Client: A tryptophan on one of the target's loops stands out at this site. What are we working with?

Consultant: It belongs to the N-terminal domain of a Streptomyces resolvase, and the partner is a helical minibinder. Every structure and binding outcome here is computed, with nothing measured in a lab.

Client: The target sequence is MSTARDTAVLYVCAERSPGNPGVAAERAEQEGKEFAEARNLGVVETIRDPYGEVDPQARMGWQKVRRMAVRREICTVIVRWPSAISPDHETRYTEIAALQENGVRVLFSWAPLAEGPVQ

The starting binder is PELSEREIRELRWELAREYWRFVNFYFNNGGQPVAESLELDKRFYERQQELLERAREGELSYEEAVEEFAEFIDEH

A model of the two together, with the target as the first chain:
Amino acid sequence: MSTARDTAVLYVCAERSPGNPGVAAERAEQEGKEFAEARNLGVVETIRDPYGEVDPQARMGWQKVRRMAVRREICTVIVRWPSAISPDHETRYTEIAALQENGVRVLFSWAPLAEGPVQ
Amino acid sequence: PELSEREIRELRWELAREYWRFVNFYFNNGGQPVAESLELDKRFYERQQELLERAREGELSYEEAVEEFAEFIDEH
């Protein structure tokens, strides 16, 4: 049974996360889906980009996220961590602002876990 | 005191936990103020790099670096 939930896209670009060592794309996707469920968001698509391209506008998956936002198909983009958008601060916030212009917000699904760096 | 490569990785992890408080406050639970968040993110990045470098050089202990960053986050 479908529910009347706000829609989201889950964006995965597996890069080193400062808060989580060695995350595979599958783990990032599972964490993002759990995050969405906890916030009553309906993930309509999971979009993946391969790691390596630092310019988000050159990534095919991120280009699709941008198109979905322009077309008003989603209200939320879920990303694991800010650096997955871009390691460059100006670029990162330019992309976030572009999504906001279309009424789309960005949420970050990583959170501290019981495992710590001392393990 | 000299930190090992493992201790530096662990310190990066601990600093990321403190940085998460900013991310969570402004984006997951906040209004996502882009201009303010960009300014803070840059300051947090610069502070993080400074603390890691001082720890790598032995000017700060692991625990001091974590506490200084946590206090810096708390002030903002």

How do they meet?

Consultant: The binder's first helix lies against that tryptophan, target Trp81, and against Phe108 and Trp110. A binder loop reaches the strand around Arg105, and the second helix covers target His89 to Ala97.

Client: The first trial makes the replacements N28Y and L38W. Which is predicted to bind more tightly, the variant or the running best?

Consultant: The running best, by far. Binder Asn28, in the first helix, hydrogen-bonds to target Phe108's backbone, while Leu38, in the second, rests on His89, Glu90 and Tyr93. The variant has no reliable placement; either large ring might crowd its site.

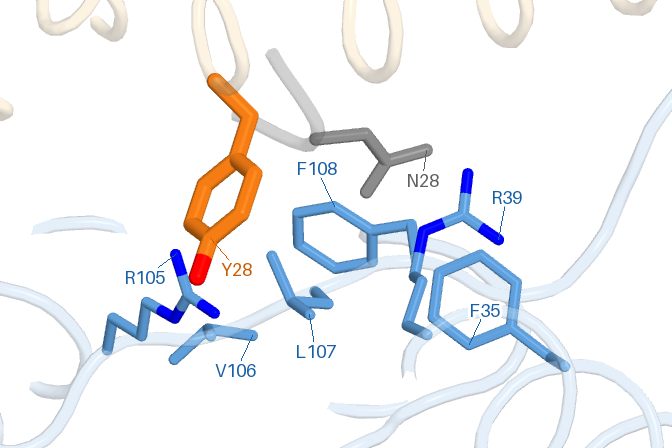
N28Y overlaid on the earlier pose near target Phe35 and Phe108, with the old side chain gray, the new orange and target residues blue. The close-ups each come from a single predicted structure, whose polar contacts are dashed; the description keeps to bonds found in a majority of the models.

Client: What's the predicted outcome of R17Q with F27A?

Consultant: A large reduction. In the first helix, Arg17 hydrogen-bonds to target Leu113's backbone, and Phe27 sits against Tyr93, Ile96 and Phe108. No convincing pose remains. Alanine cannot fill that hydrophobic patch, though the shorter glutamine may share the blame.

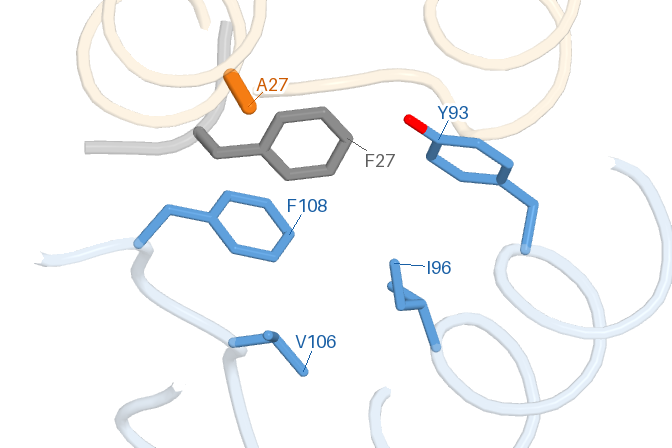
F27A beside target Tyr93, Ile96 and Phe108.

Client: Is E14V with K42H an expected improvement or a regression?

Consultant: A severe regression. Binder Lys42, in the second helix, forms a salt bridge with target Glu90; histidine, shorter and mostly neutral, keeps no lasting contact. Val14 only grazes target Pro117, so the lost charge pair is the likelier cause.

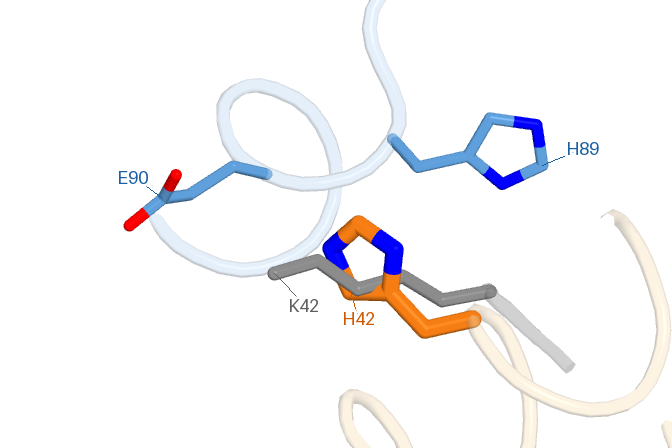
K42H beside target His89 and Glu90.

Client: Is predicted binding lower or higher after F27W alone?

Consultant: Much lower. The binder no longer settles convincingly on the target. Tryptophan is aromatic too, but its wider ring probably fits poorly where phenylalanine meets target Tyr93, Ile96 and Phe108.

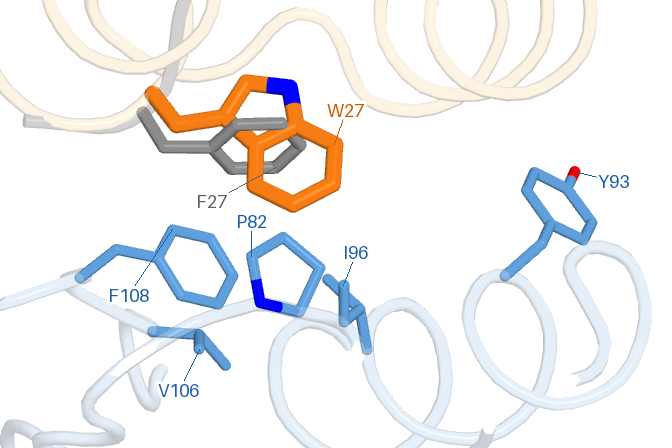
F27W among target Tyr93, Ile96 and Phe108.

Client: In what direction would E10Y with Q32F move modelled binding?

Consultant: Sharply downward. Binder Tyr10, early in the first helix, finds target Pro117, where glutamate had no stable partner. In the loop, Phe32 lies along target Gly103 to Arg105 but loses glutamine's hydrogen bonds to Gln100 and Val106. Binder Asp41's salt bridge with Arg92 also goes. The new packing apparently cannot compensate.

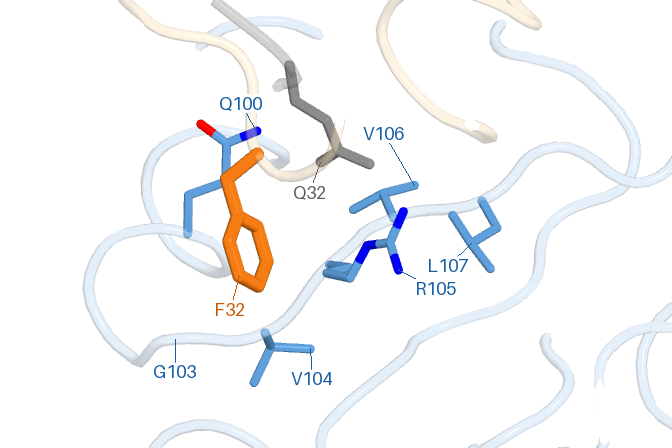
Q32F near target Gln100, Arg105 and Val106.

Client: Compare E10R plus L38I with the running best: which should bind more tightly?

Consultant: The running best, by a wide predicted margin. Binder Arg10 merely brushes target Pro117 and Gln119. Ile38 keeps target Tyr93 but loses His89 and Glu90, perhaps because isoleucine branches closer to the backbone than leucine.

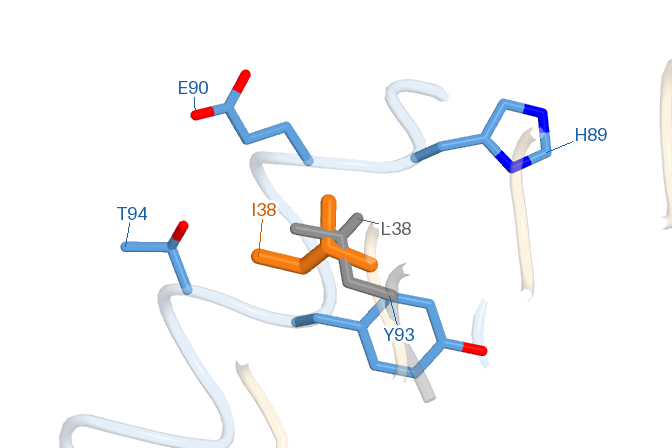
L38I beside target His89, Glu90 and Tyr93.

Client: What's the computed outcome of E10G with D41G?

Consultant: A reduction. Position 10 has no stable contact either way. Binder Asp41, in the second helix, pairs with target Arg92 and hydrogen-bonds to Tyr93; glycine loses both interactions. Either glycine could also loosen its helix.

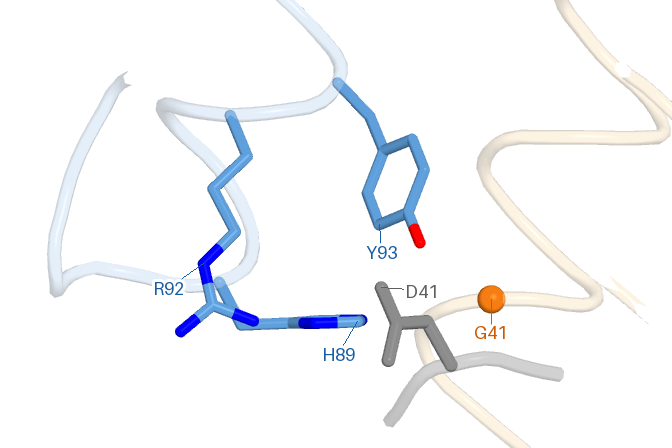
D41G near target His89, Arg92 and Tyr93.

Client: Is W13F with N28L a predicted improvement or a regression?

Consultant: A large regression, with no trustworthy pose. Binder Trp13, in the first helix, leans on target Trp110, and phenylalanine offers less surface. Leucine resembles Asn28 in size but lacks the amide that bonds to target Phe108's backbone. Either could matter.

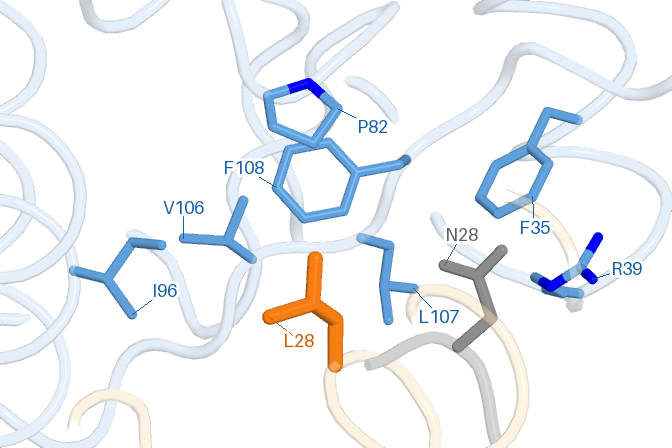
N28L overlaid on the earlier pose near target Phe35 and Phe108.

Client: Is expected binding lower or higher after F22W?

Consultant: Far lower. Either ring at this first-helix position only skims target Tyr93, so its own contacts don't explain the drop. Elsewhere, binder Val23 leaves target Pro82 and Asn28 leaves Phe35, suggesting the bulk disturbs its neighbours.

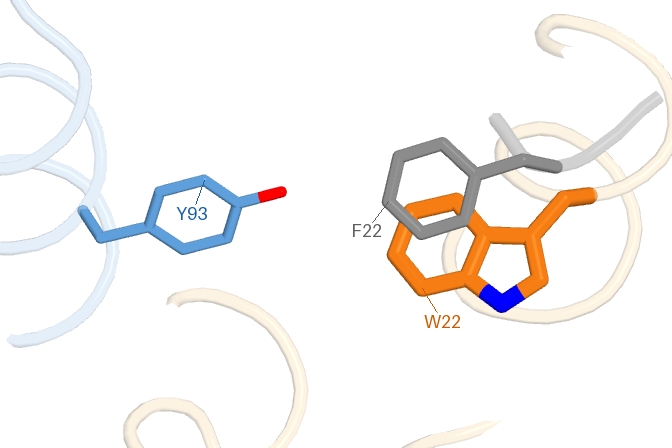
F22W beside target Tyr93.

Client: Which way would A16M with S37H move predicted binding?

Consultant: Steeply downward. Binder Ala16, in the first helix, lightly touches target Trp81 and Trp110, and Ser37, in the second, sits against Tyr93. Both replacements add bulk, but without a dependable pose, crowding is only a guess.

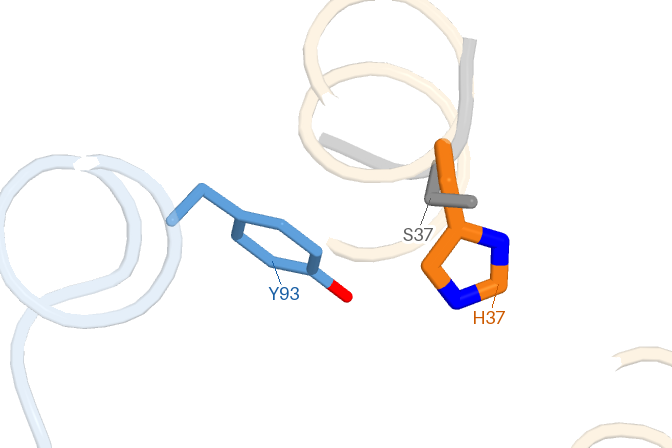
S37H overlaid on the earlier pose beside target Tyr93.

Client: Between A16N plus W20H and the running best, which has the tighter modelled binding?

Consultant: The running best. Binder Trp20, midway along the first helix, spans target Trp81 and Trp110 to Pro112, and hydrogen-bonds to Trp110's backbone. His20 keeps only the tryptophan packing, and Asn16 finds no lasting partner. The binder shifts and Gln32 loses target Gln100 and Arg105, which may contribute.

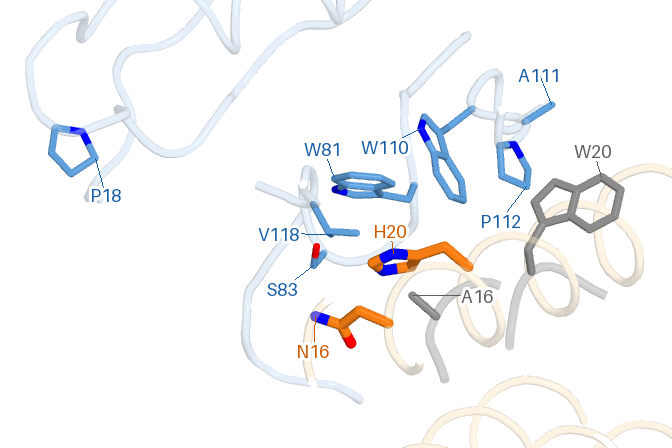
W20H and A16N near target Trp81, Trp110 and Pro112.

Client: What's the predicted outcome of Y19K with Q32K?

Consultant: A reduction. Binder Tyr19, in the first helix, rests on target Trp81; lysine gives that up and puts positive charge near Arg92. Lys32 loses the loop's hydrogen bonds, and binder Val34 leaves target Tyr93 and Ala97. The two effects can't be separated here.

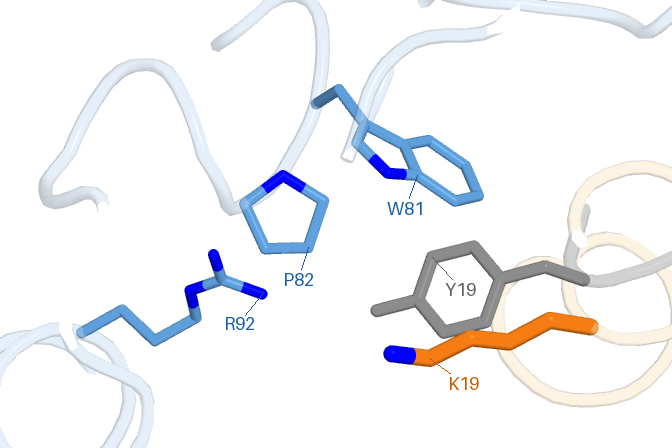
Y19K near target Trp81, Pro82 and Arg92.

Client: Is E10W with W20N an expected improvement or a regression?

Consultant: An improvement, and the new running best. Binder Trp10 lies on target Gly116 and Pro117, while Trp13 gains Pro112 and Gly116. Asn20 keeps both target tryptophans but loses the backbone bond. Added ring packing may outweigh that loss, though neither replacement is tested alone.

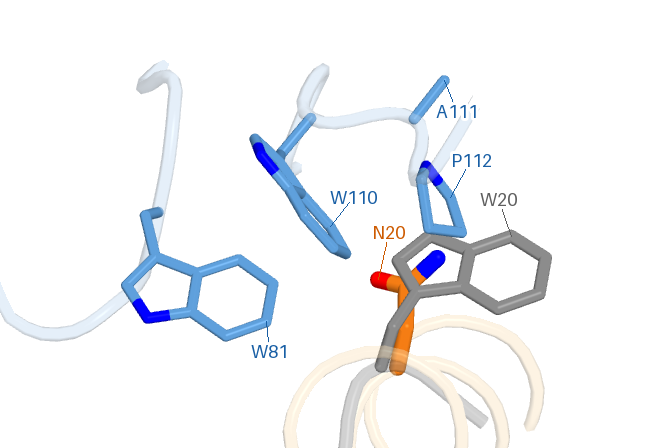
W20N beside target Trp81 and Trp110.

Client: On that new design, is predicted binding lower or higher after A16H with F27W?

Consultant: Lower. Binder Trp27 keeps the hydrophobic patch and hydrogen-bonds to target Val106's backbone, but the pose shifts. His16 only grazes target Trp81, against which alanine was packed, and binder Trp13 and Arg17 leave Pro112. The earlier F27W result makes that ring the likelier cause.

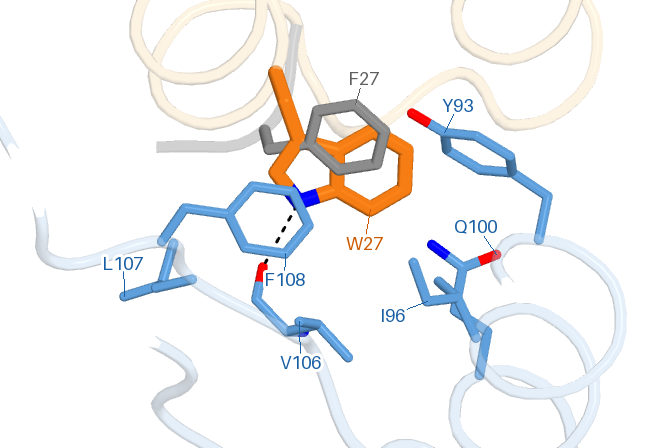
F27W among target Tyr93, Ile96, Val106 and Phe108.

Client: In what direction would A16T with Y19K move computed binding?

Consultant: Upward, so both carry forward. Their own contacts don't explain it: binder Thr16 just brushes target Trp81, and Lys19 trades packing on Trp81 and Pro82 for a like charge near Arg92. The gain may come from a changed pose, in which binder Trp10 moves onto target Pro18 and Gly19, and binder Arg12 forms a salt bridge with Glu15.

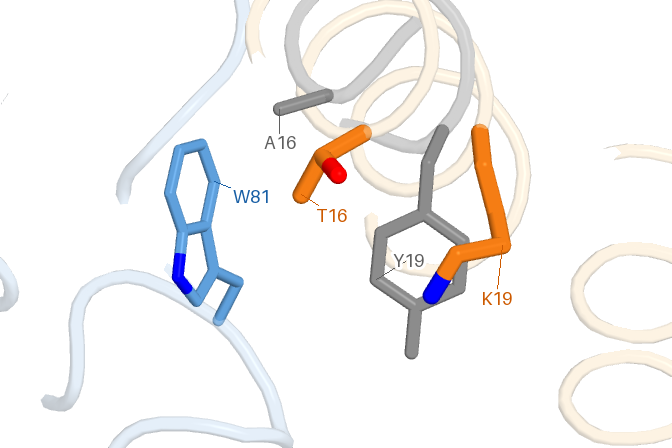
Y19K and A16T beside target Trp81, with the old binder overlaid on the new pose.

Client: Compare R17Y plus Y45F with this running best: which is predicted to bind more tightly?

Consultant: The running best. Binder Arg17 now lies on target Trp81 and Trp110, hydrogen-bonding to Trp110 and the Val118 backbone. Tyrosine keeps the packing but neither bond. In the second helix, Phe45 meets target His89 as tyrosine did, so position 17 seems more responsible.

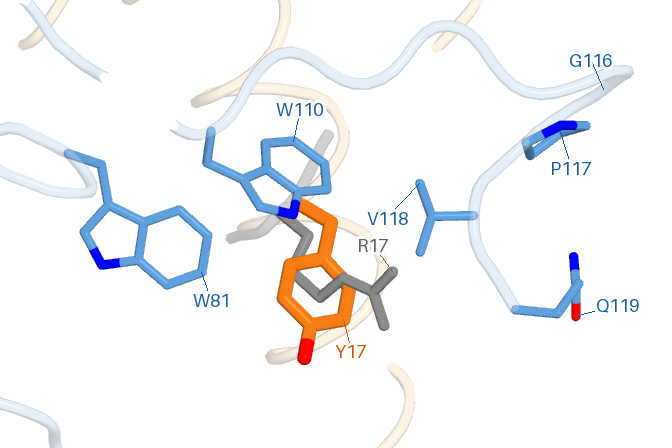
R17Y near target Trp81, Trp110 and Val118.

Client: What's the modelled outcome of R9Y with N28A?

Consultant: A large reduction, leaving no credible pose. Binder Arg9, in the first helix, hardly reaches target Pro18, whereas Asn28 rests on Leu107 and bonds to Phe108's backbone. Every Asn28 replacement so far accompanies a lost pose, which implicates its amide, although each comes with another change.

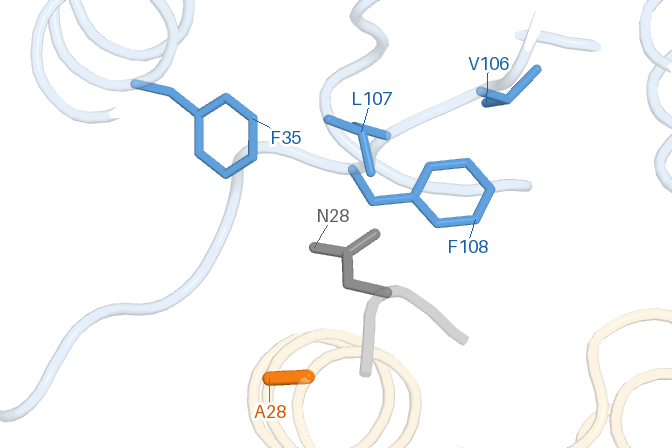
N28A overlaid on the earlier pose near target Leu107 and Phe108.

Client: Is F27L a predicted improvement or a regression?

Consultant: A regression. Binder Phe27 now contacts target Ile96, Val106 and Phe108. Leucine keeps Phe108 and picks up Tyr93, but loses Ile96 and Val106. Being hydrophobic seems insufficient; the patch apparently prefers phenylalanine's size and shape.

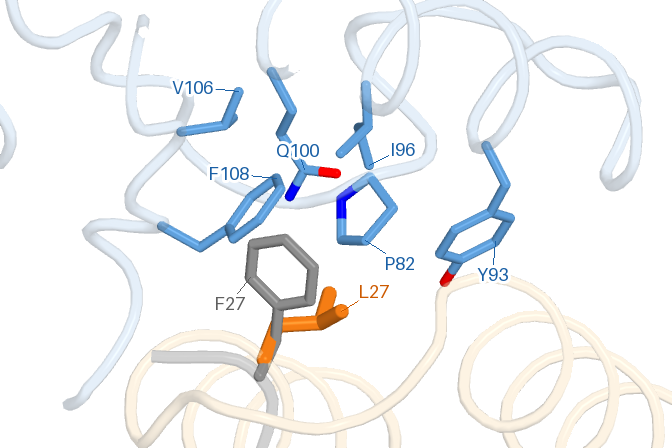
F27L among target Tyr93, Ile96, Val106 and Phe108.

Client: Is expected binding lower or higher after T16H?

Consultant: Higher, and it becomes the running best. Binder Thr16 scarcely reaches target Trp81, while histidine packs against it, plausibly ring against ring. This replacement stands alone, so it earns the credit. The earlier His16 came with Trp27, in a different pose.

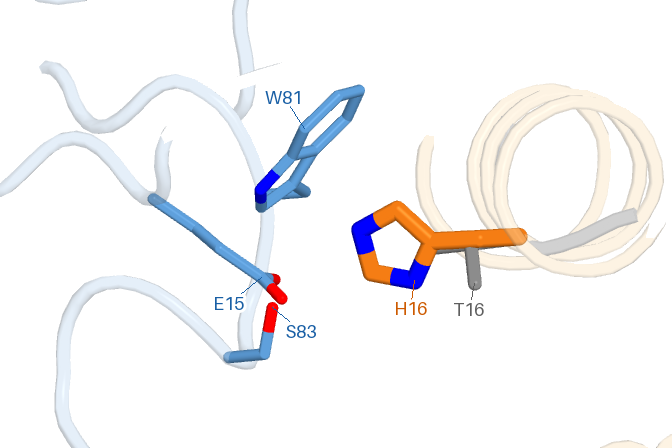
T16H near target Glu15, Trp81 and Ser83.

Client: Which design is best overall?

Consultant: That one, carrying E10W, A16H by way of threonine, Y19K and W20N. It ranks far above the start in predicted binding, with a confidently modelled interface.

Its sequence is PELSEREIRWLRWELHREKNRFVNFYFNNGGQPVAESLELDKRFYERQQELLERAREGELSYEEAVEEFAEFIDEH

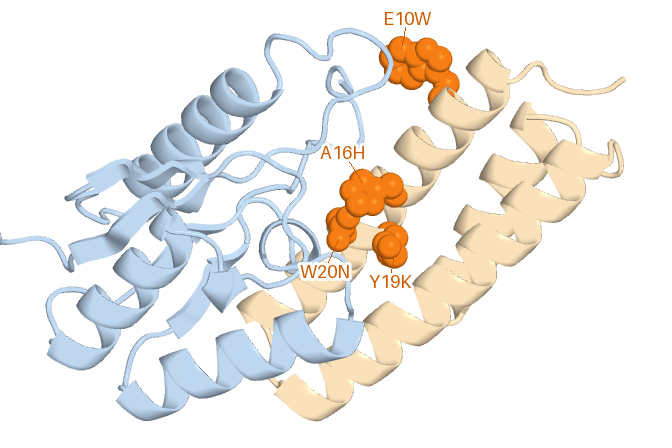
The whole final complex, target pale blue and binder pale orange, with side chains that differ from the start as orange spheres.

Client: So what does this target want from a binder?

Consultant: The predictions favor surrounding target Trp81 with binder Trp13, His16, Arg17 and Asn20, of which only His16 is tested alone. Nearby, binder Trp10 covers target Pro18 and Gly19, and Arg12 pairs with Glu15. The hydrophobic patch around target Phe108 prefers phenylalanine at binder position 27, while the amides of Asn24 and Asn28 bond to exposed target backbone, and loop residue Gln32 reaches Gln100.

On the second helix, they favor Leu38 against target His89 and Tyr93, an acid at 41 for Arg92, and lysine at 42 for Glu90, though that evidence comes from paired replacements. They argue against tryptophan at 22, resizing Phe27, and giving up the hydrogen bonds or salt bridges at binder positions 17, 28, 32, 41 and 42.